The binder covers a surface of a DUF2300 domain-containing protein from Burkholderiaceae, made of an exposed strand, nearby arginine-rich loops and a helical patch. Every binding outcome here comes from a model, as does every structure; none is measured.

Target sequence: DGLPVAGAQPWLRVQAPRWSVRLAAEPGYETPSLPAVCAISEGRPYADARRNRLYIQRFATEEDRIALAHEYLHLAFARHPRGQDEGFVEATARRLIRGEGLL

Starting nanobody: DVQLVESGGGLVQAGGSLRVSCAASGRIDLIIAMGWFRQAPGKEREFVAAIYTNSGKTYYADSVKGRFTISRDSAKNTVYLQMNSLKPEDTAVYYCAADFAIGYDLYARPEFYDYWGQGTQVTVSS

Predicted complex (target, then binder):
Amino acid sequence: DGLPVAGAQPWLRVQAPRWSVRLAAEPGYETPSLPAVCAISEGRPYADARRNRLYIQRFATEEDRIALAHEYLHLAFARHPRGQDEGFVEATARRLIRGEGLL
Amino acid sequence: DVQLVESGGGLVQAGGSLRVSCAASGRIDLIIAMGWFRQAPGKEREFVAAIYTNSGKTYYADSVKGRFTISRDSAKNTVYLQMNSLKPEDTAVYYCAADFAIGYDLYARPEFYDYWGQGTQVTVSS
Repeated sequence: DGLPVAGAQPWLRVQAPRWSVRLAAEPGYETPSLPAVCAISEGRPYADARRNRLYIQRFATEEDRIALAHEYLHLAFARHPRGQDEGFVEATARRLIRGEGLL
Repeated sequence: DVQLVESGGGLVQAGGSLRVSCAASGRIDLIIAMGWFRQAPGKEREFVAAIYTNSGKTYYADSVKGRFTISRDSAKNTVYLQMNSLKPEDTAVYYCAADFAIGYDLYARPEFYDYWGQGTQVTVSS
């Protein structure tokens, strides 16, 4: 809890401005301050809006990048019902990482 | 910070109904979920119900589904738990709590709730 995940936050710093451009027109999107990315000690990834932190298990694969994007989107839509819609968040995360649906 | 104040507890006969309330104040704008938990003597605090503040989605422990209803009045920043068909097994101190984390099933886990009320006693007599 609280330990950094190697490479994740530097990568997110590069991606977040690009995602903000791509998501600018999505209802509910608000660019969050860059969150810290922490290792989860047990359980599934999550986002903490009070502490502005994302908790992920690892950061090695494309699926790990999708997981990080998923938690970021919880924060980016934190003030909108979409941020509490797991289906929307997961679909959007996959589109950001894989380019699906962006044509 | 966040302050949570419960009210409405009391003594009620089995089969009866009771409504408890939780008023939230302070820096409440980033609260993700509000939940009700309960604790009977000698037992661990257990999840009862939760409501997401923005989507309005609700979740219930299996033991209370169909009998309890959680609702929220956003204008008053108040969450309610309507408890119907009460059983002696529902006897407990009921706690309101506020959660700022979002993830799979976090609404049911007390360790993710940062702020807690003082609790209100609900006693169901046979």

Numbering runs sequentially along each chain, without an antibody scheme. At the start, the nanobody's CDR3 loop lies along the target's strand, while CDR1 and CDR2 meet the target from Ala78 to Gln84. Each variant makes replacements in the nanobody and is compared with the working design, the best so far.

## Positions 54, 100 and 109

What follows from asparagine 54 to aspartate, phenylalanine 100 to tyrosine and arginine 109 to aspartate?

Result: Predicted affinity decreases sharply, and the variant has no reliable placement. In the working design, CDR2's Asn54 hydrogen-bonds to target Ala78 and Gln84. In CDR3, Phe100 pairs backbones with target Ala49, while Arg109 has no lasting contact. Aspartate's side chain cannot donate asparagine's hydrogen bond, but no replacement can be singled out.

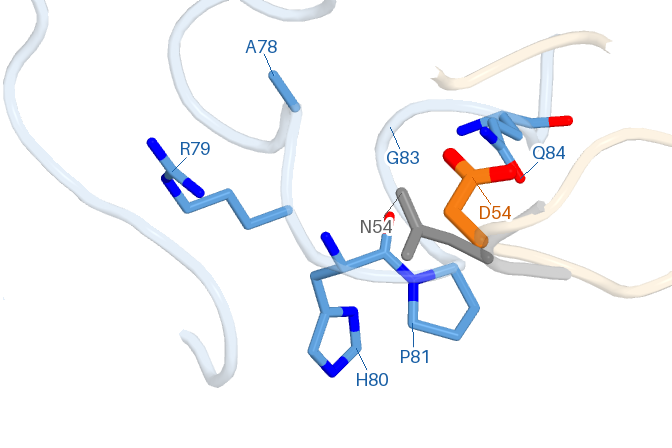
Asparagine 54 to aspartate, overlaid on the earlier pose near target Ala78 to Pro81 and Gln84, with the old side chain gray, the new orange and target residues blue. In every panel, a dashed line is a polar contact in that particular model; some don't hold up in repeat predictions, and the text doesn't count them.

## Position 55

How does serine 55 to threonine fare in CDR2?

Result: It is predicted to destabilize the complex greatly. Ser55 touches target Pro81 and hydrogen-bonds to target Gln84. Threonine keeps the hydroxyl and adds a methyl, but its contacts cannot be modelled dependably, leaving the loss unexplained.

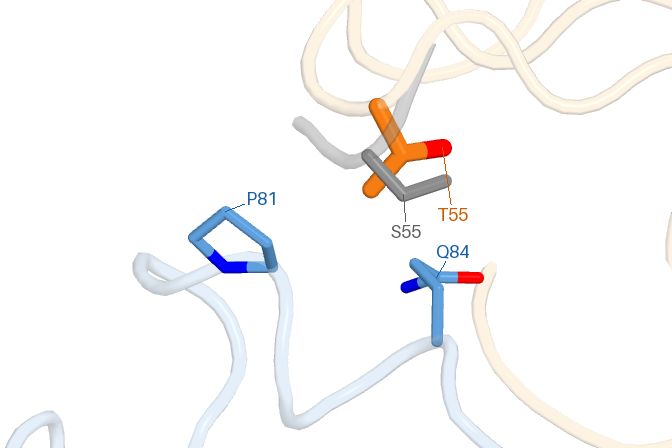
Serine 55 to threonine beside target Pro81 and Gln84.

## Positions 32, 55 and 115

What about isoleucine 32 to alanine, serine 55 to asparagine and tyrosine 115 to arginine?

Result: Predicted affinity decreases steeply, and the binding arrangement becomes uncertain. Ile32 in CDR1 and Ser55 both hydrogen-bond to target Gln84, and CDR3's Tyr115 to target Arg50. Arg115 might repel that arginine, though any replacement could be responsible.

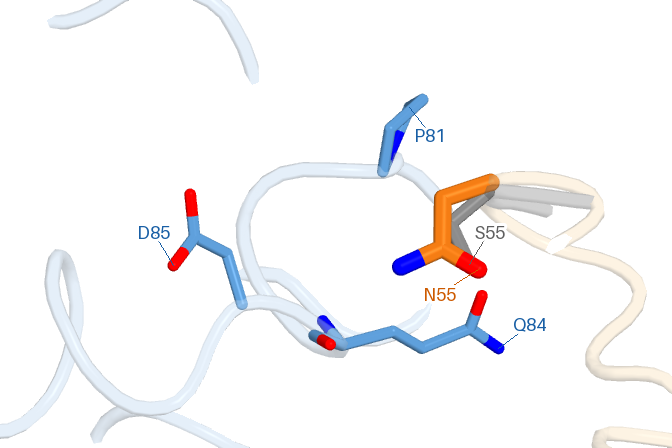
Serine 55 to asparagine, overlaid on the earlier pose near target Pro81, Gln84 and Asp85.

## Position 54

What does asparagine 54 to arginine do?

Result: Predicted affinity increases greatly, and this becomes the working design. Like asparagine, Arg54 lies against target Arg79, His80, Pro81 and Gln84, keeping its backbone bond to Gln84. Hydrogen bonds from position 54 to target Ala78 and from Tyr115 to target Arg50 disappear, and the new charge sits near target Arg79. The longer side chain may cover this patch better, but the contacts do not clearly explain the gain.

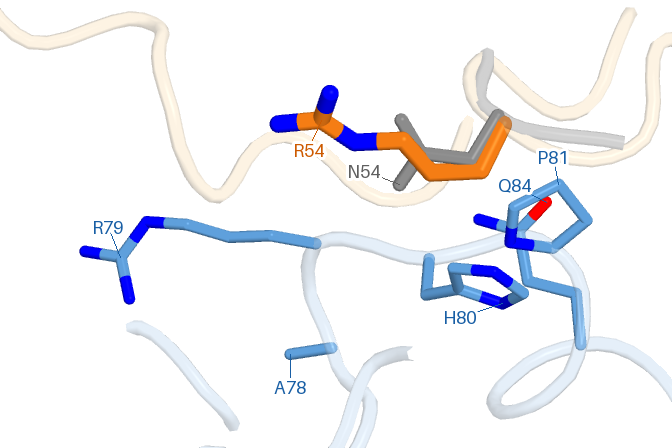
Asparagine 54 to arginine near target Ala78 to Pro81 and Gln84.

## Position 112

What happens with phenylalanine 112 to asparagine in CDR3?

Result: A large decrease in affinity is predicted. Phe112 rests against target Tyr46, whereas Asn112 finds no stable partner. Tyr115 regains its bond to target Arg50, but Asp114 loses a salt bridge there. A small polar amide probably cannot replace the contact between rings.

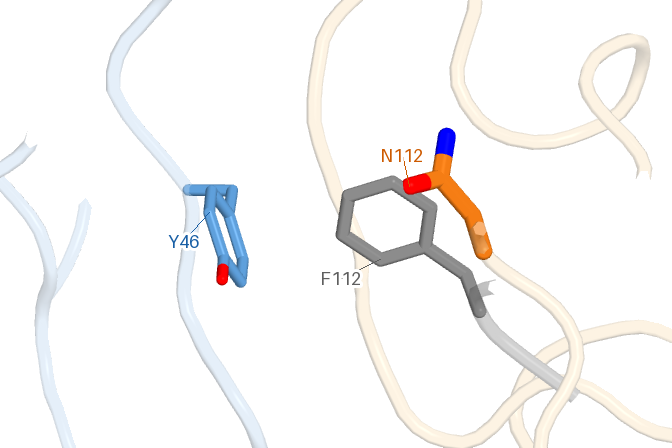
Phenylalanine 112 to asparagine beside target Tyr46.

## Position 52, an amide

What is the effect of tyrosine 52 to asparagine in CDR2?

Result: The complex is predicted to be strongly destabilized, with no trustworthy pose. Tyr52 leans on target Gln84, and asparagine likely lacks the reach and flat surface to do so.

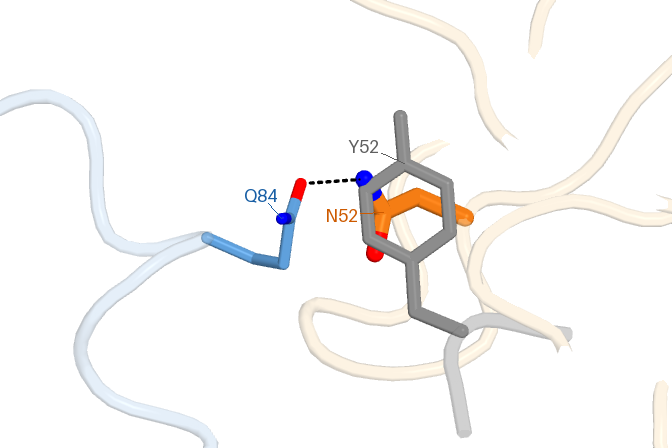
Tyrosine 52 to asparagine beside target Gln84.

## Position 52, an acid

And tyrosine 52 to aspartate?

Result: Predicted affinity again decreases sharply, and the nanobody cannot be placed reliably. Since neutral and charged replacements fare alike, the likely cause is losing the ring against target Gln84.

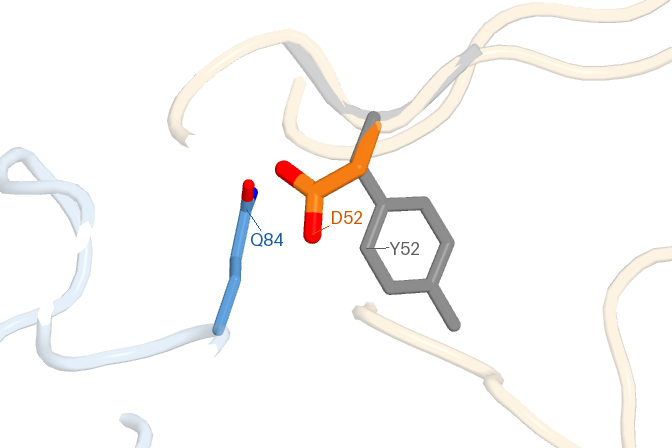
Tyrosine 52 to aspartate, overlaid on the earlier pose beside target Gln84.

## Position 31

What comes of isoleucine 31 to methionine in CDR1?

Result: It is predicted to stabilize the complex and joins the working design. Neither side chain touches the target consistently, so contacts offer no explanation. Unbranched methionine might let the loop settle differently.

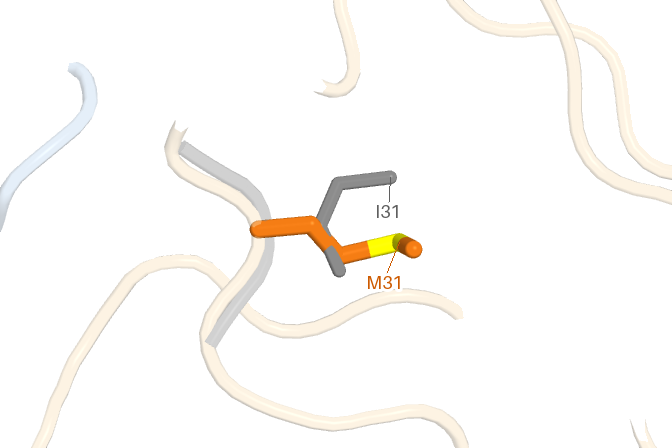
Isoleucine 31 to methionine, with no target residue close enough to draw.

## Position 29

How does aspartate 29 to tyrosine perform in CDR1?

Result: Predicted affinity decreases. Asp29 forms a salt bridge with target Arg79, while neutral Tyr29 makes no persistent contact. The negative charge seems to matter more here than bulk.

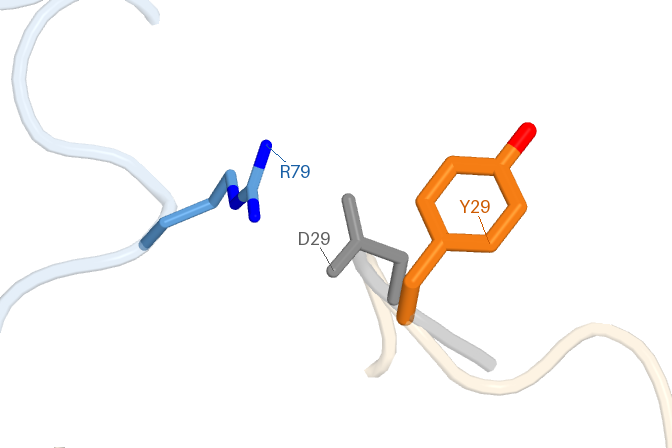
Aspartate 29 to tyrosine beside target Arg79.

## Positions 30, 106 and 112

What do leucine 30 to arginine, leucine 106 to tryptophan and phenylalanine 112 to tyrosine do together?

Result: They are predicted to destabilize the complex severely. In CDR1, position 30 shifts from target Arg79 to Ala49, perhaps through charge repulsion, and Arg54 loses a hydrogen bond to target Arg79's backbone. In CDR3, Trp106 keeps leucine's contact with target Tyr46, but Tyr112 loses phenylalanine's. Their effects cannot be separated.

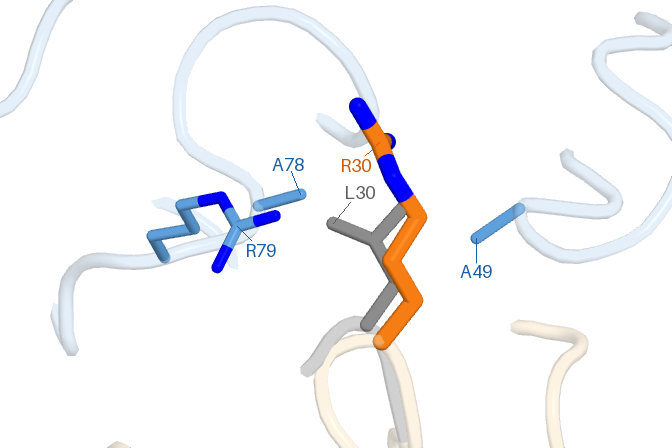
Leucine 30 to arginine near target Ala49, Ala78 and Arg79.

## Position 32

What does isoleucine 32 to phenylalanine bring?

Result: Predicted affinity is essentially unchanged, so the working design stays. The backbone bond to target Gln84 remains, and the ring adds contact with target Ala49, Ala78 and Gln84. Meanwhile Asp114 comes near target Asp48, and their like charges may offset the extra packing.

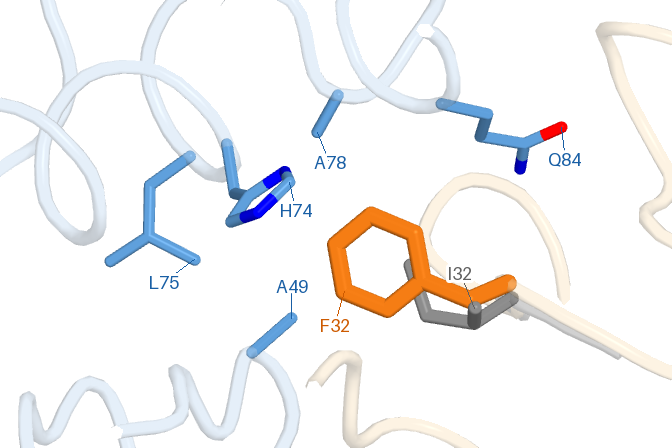
Isoleucine 32 to phenylalanine among target Ala49, His74, Leu75, Ala78 and Gln84.

## Position 102

What happens with isoleucine 102 to asparagine in CDR3?

Result: A decrease in affinity is predicted. Both residues pair backbones with target Ala47 and touch target His74. Asparagine adds hydrogen bonds to target His74 and Gly83 but loses contact with target Gln84. Those bonds may not repay the cost of taking a polar group out of water.

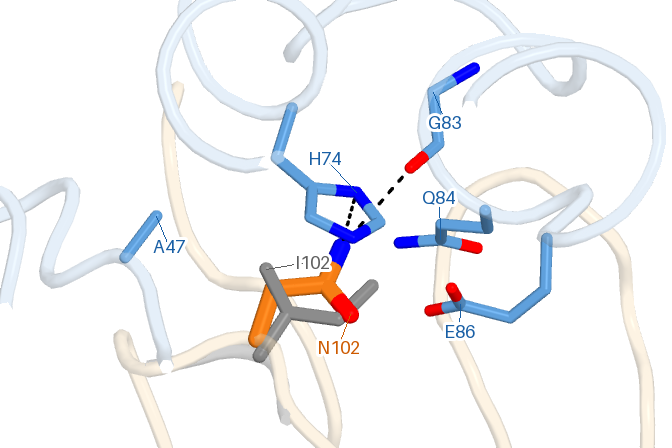
Isoleucine 102 to asparagine among target Ala47, His74, Gly83 and Gln84.

## Position 55 again

How does serine 55 to threonine fare alongside Met31 and Arg54?

Result: Predicted affinity holds about level, and the working design stays. Thr55 keeps the backbone bond to target Gln84 and trades serine's side-chain bond for contact with target Pro81 and Gln84. Neighboring Thr53 now hydrogen-bonds to target Gln84, perhaps compensating. The earlier, large predicted loss therefore seems to depend on the surrounding sequence.

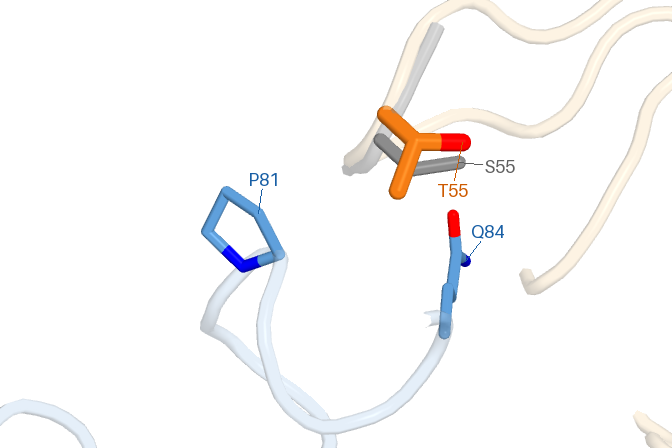
Serine 55 to threonine beside target Pro81 and Gln84.

## Position 27

What is the effect of arginine 27 to glutamine in CDR1?

Result: Predicted stability hardly moves, and the replacement is not kept. Both residues only graze target Arg50, which may be why removing the like charge matters little.

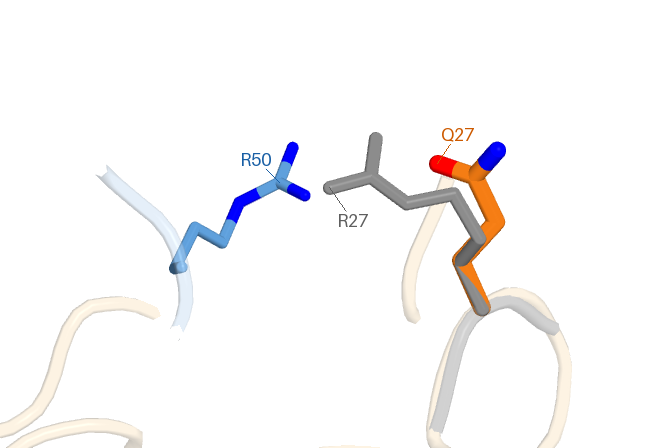
Arginine 27 to glutamine near target Arg50.

## Positions 29, 32 and 102

What about aspartate 29 to serine, isoleucine 32 to phenylalanine and isoleucine 102 to valine?

Result: Predicted affinity decreases. Ser29 gives up the salt bridge with target Arg79, and the shorter Val102 no longer reaches target Gln84. Phe32 makes the same contacts as when it was neutral alone, so the other replacements are likelier causes.

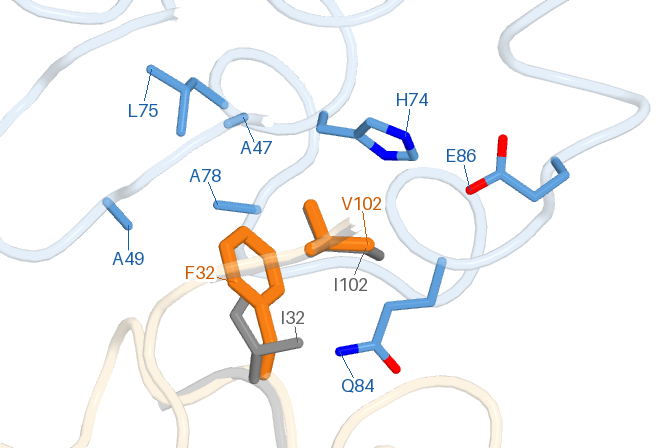
Isoleucine 102 to valine and isoleucine 32 to phenylalanine near target Ala47, Ala49, His74, Ala78 and Gln84.

## Positions 32, 55 and 99

What follows from isoleucine 32 to phenylalanine, serine 55 to threonine and aspartate 99 to asparagine?

Result: Predicted affinity increases, and all three enter the working design. Phe32 now reaches target His74 as well as Ala49, Ala78 and Gln84, while Thr55 rests on target Pro81 and Gln84. Position 99 in CDR3 has no regular target contact before or after. Phe32 and Thr55 are each neutral alone, so the gain could come from their combination, from Asn99, or both.

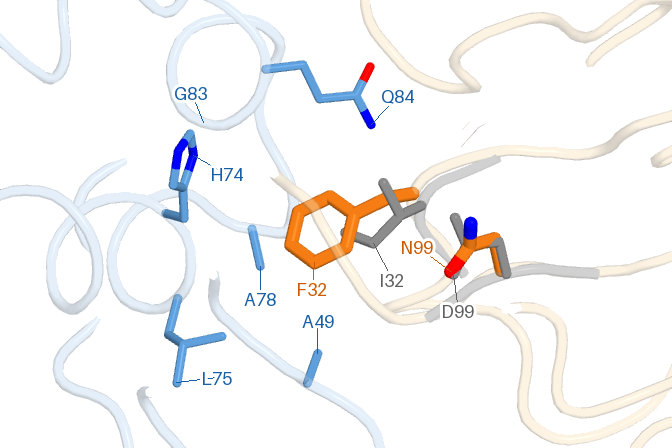
Isoleucine 32 to phenylalanine and aspartate 99 to asparagine near target Ala49, His74, Ala78 and Gln84.

## Positions 54, 112 and 115

What do arginine 54 to isoleucine, phenylalanine 112 to isoleucine and tyrosine 115 to proline do?

Result: They are predicted to destabilize the complex. Ile54 touches the same patch as arginine but loses the hydrogen bond to target Arg79's backbone. Ile112 and Pro115 only brush target Tyr46 and Arg50, respectively, where the aromatic rings sat closely. Each loss may contribute.

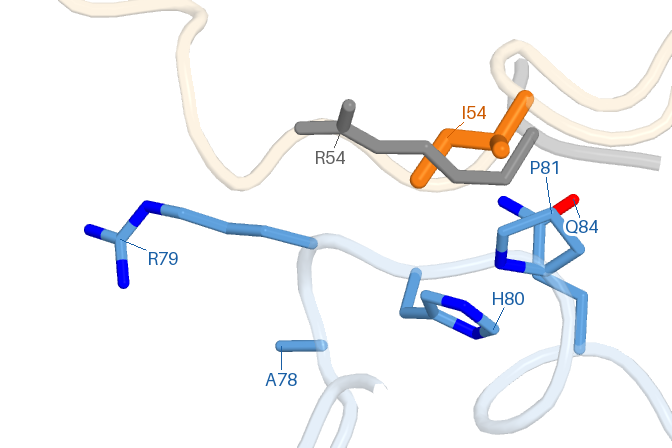
Arginine 54 to isoleucine near target Ala78 to Pro81 and Gln84.

## What the target wants

The best design carries Met31, Phe32, Arg54, Thr55 and Asn99. Its interface is modelled with confidence, and its predicted affinity is far above the starting nanobody's.

Final sequence: DVQLVESGGGLVQAGGSLRVSCAASGRIDLMFAMGWFRQAPGKEREFVAAIYTRTGKTYYADSVKGRFTISRDSAKNTVYLQMNSLKPEDTAVYYCAANFAIGYDLYARPEFYDYWGQGTQVTVSS

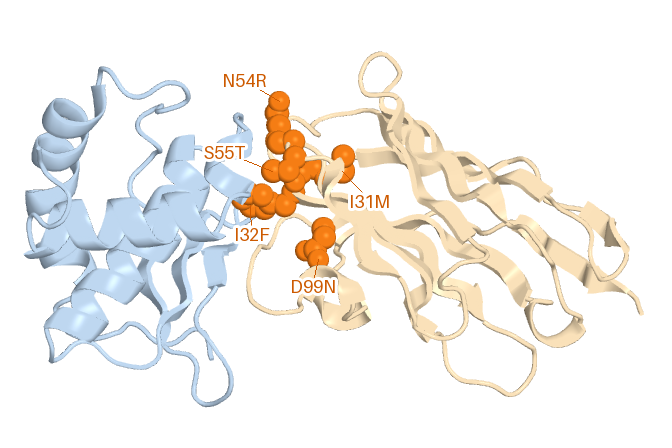
The final complex, with the target pale blue, the nanobody pale orange and changed side chains as orange spheres.

The predictions favor surrounding target Gln84 with a ring at nanobody position 52, nonpolar isoleucine at 102, and backbone hydrogen bonds from 32, 54 and 55. Arginine at 54 gives the largest predicted gain, and an acid at 29 suits target Arg79. Along the target's strand, they favor keeping the backbone pairing of Phe100 and Ile102, with Phe112 against target Tyr46. Met31 helps for unclear reasons, while Phe32, Thr55 and Asn99 are supported only as a group.

The predictions argue against small polar residues at 52, 102 or 112 and against removing the charge at 29. Extra contacts or hydrogen bonds alone do not ensure higher predicted affinity.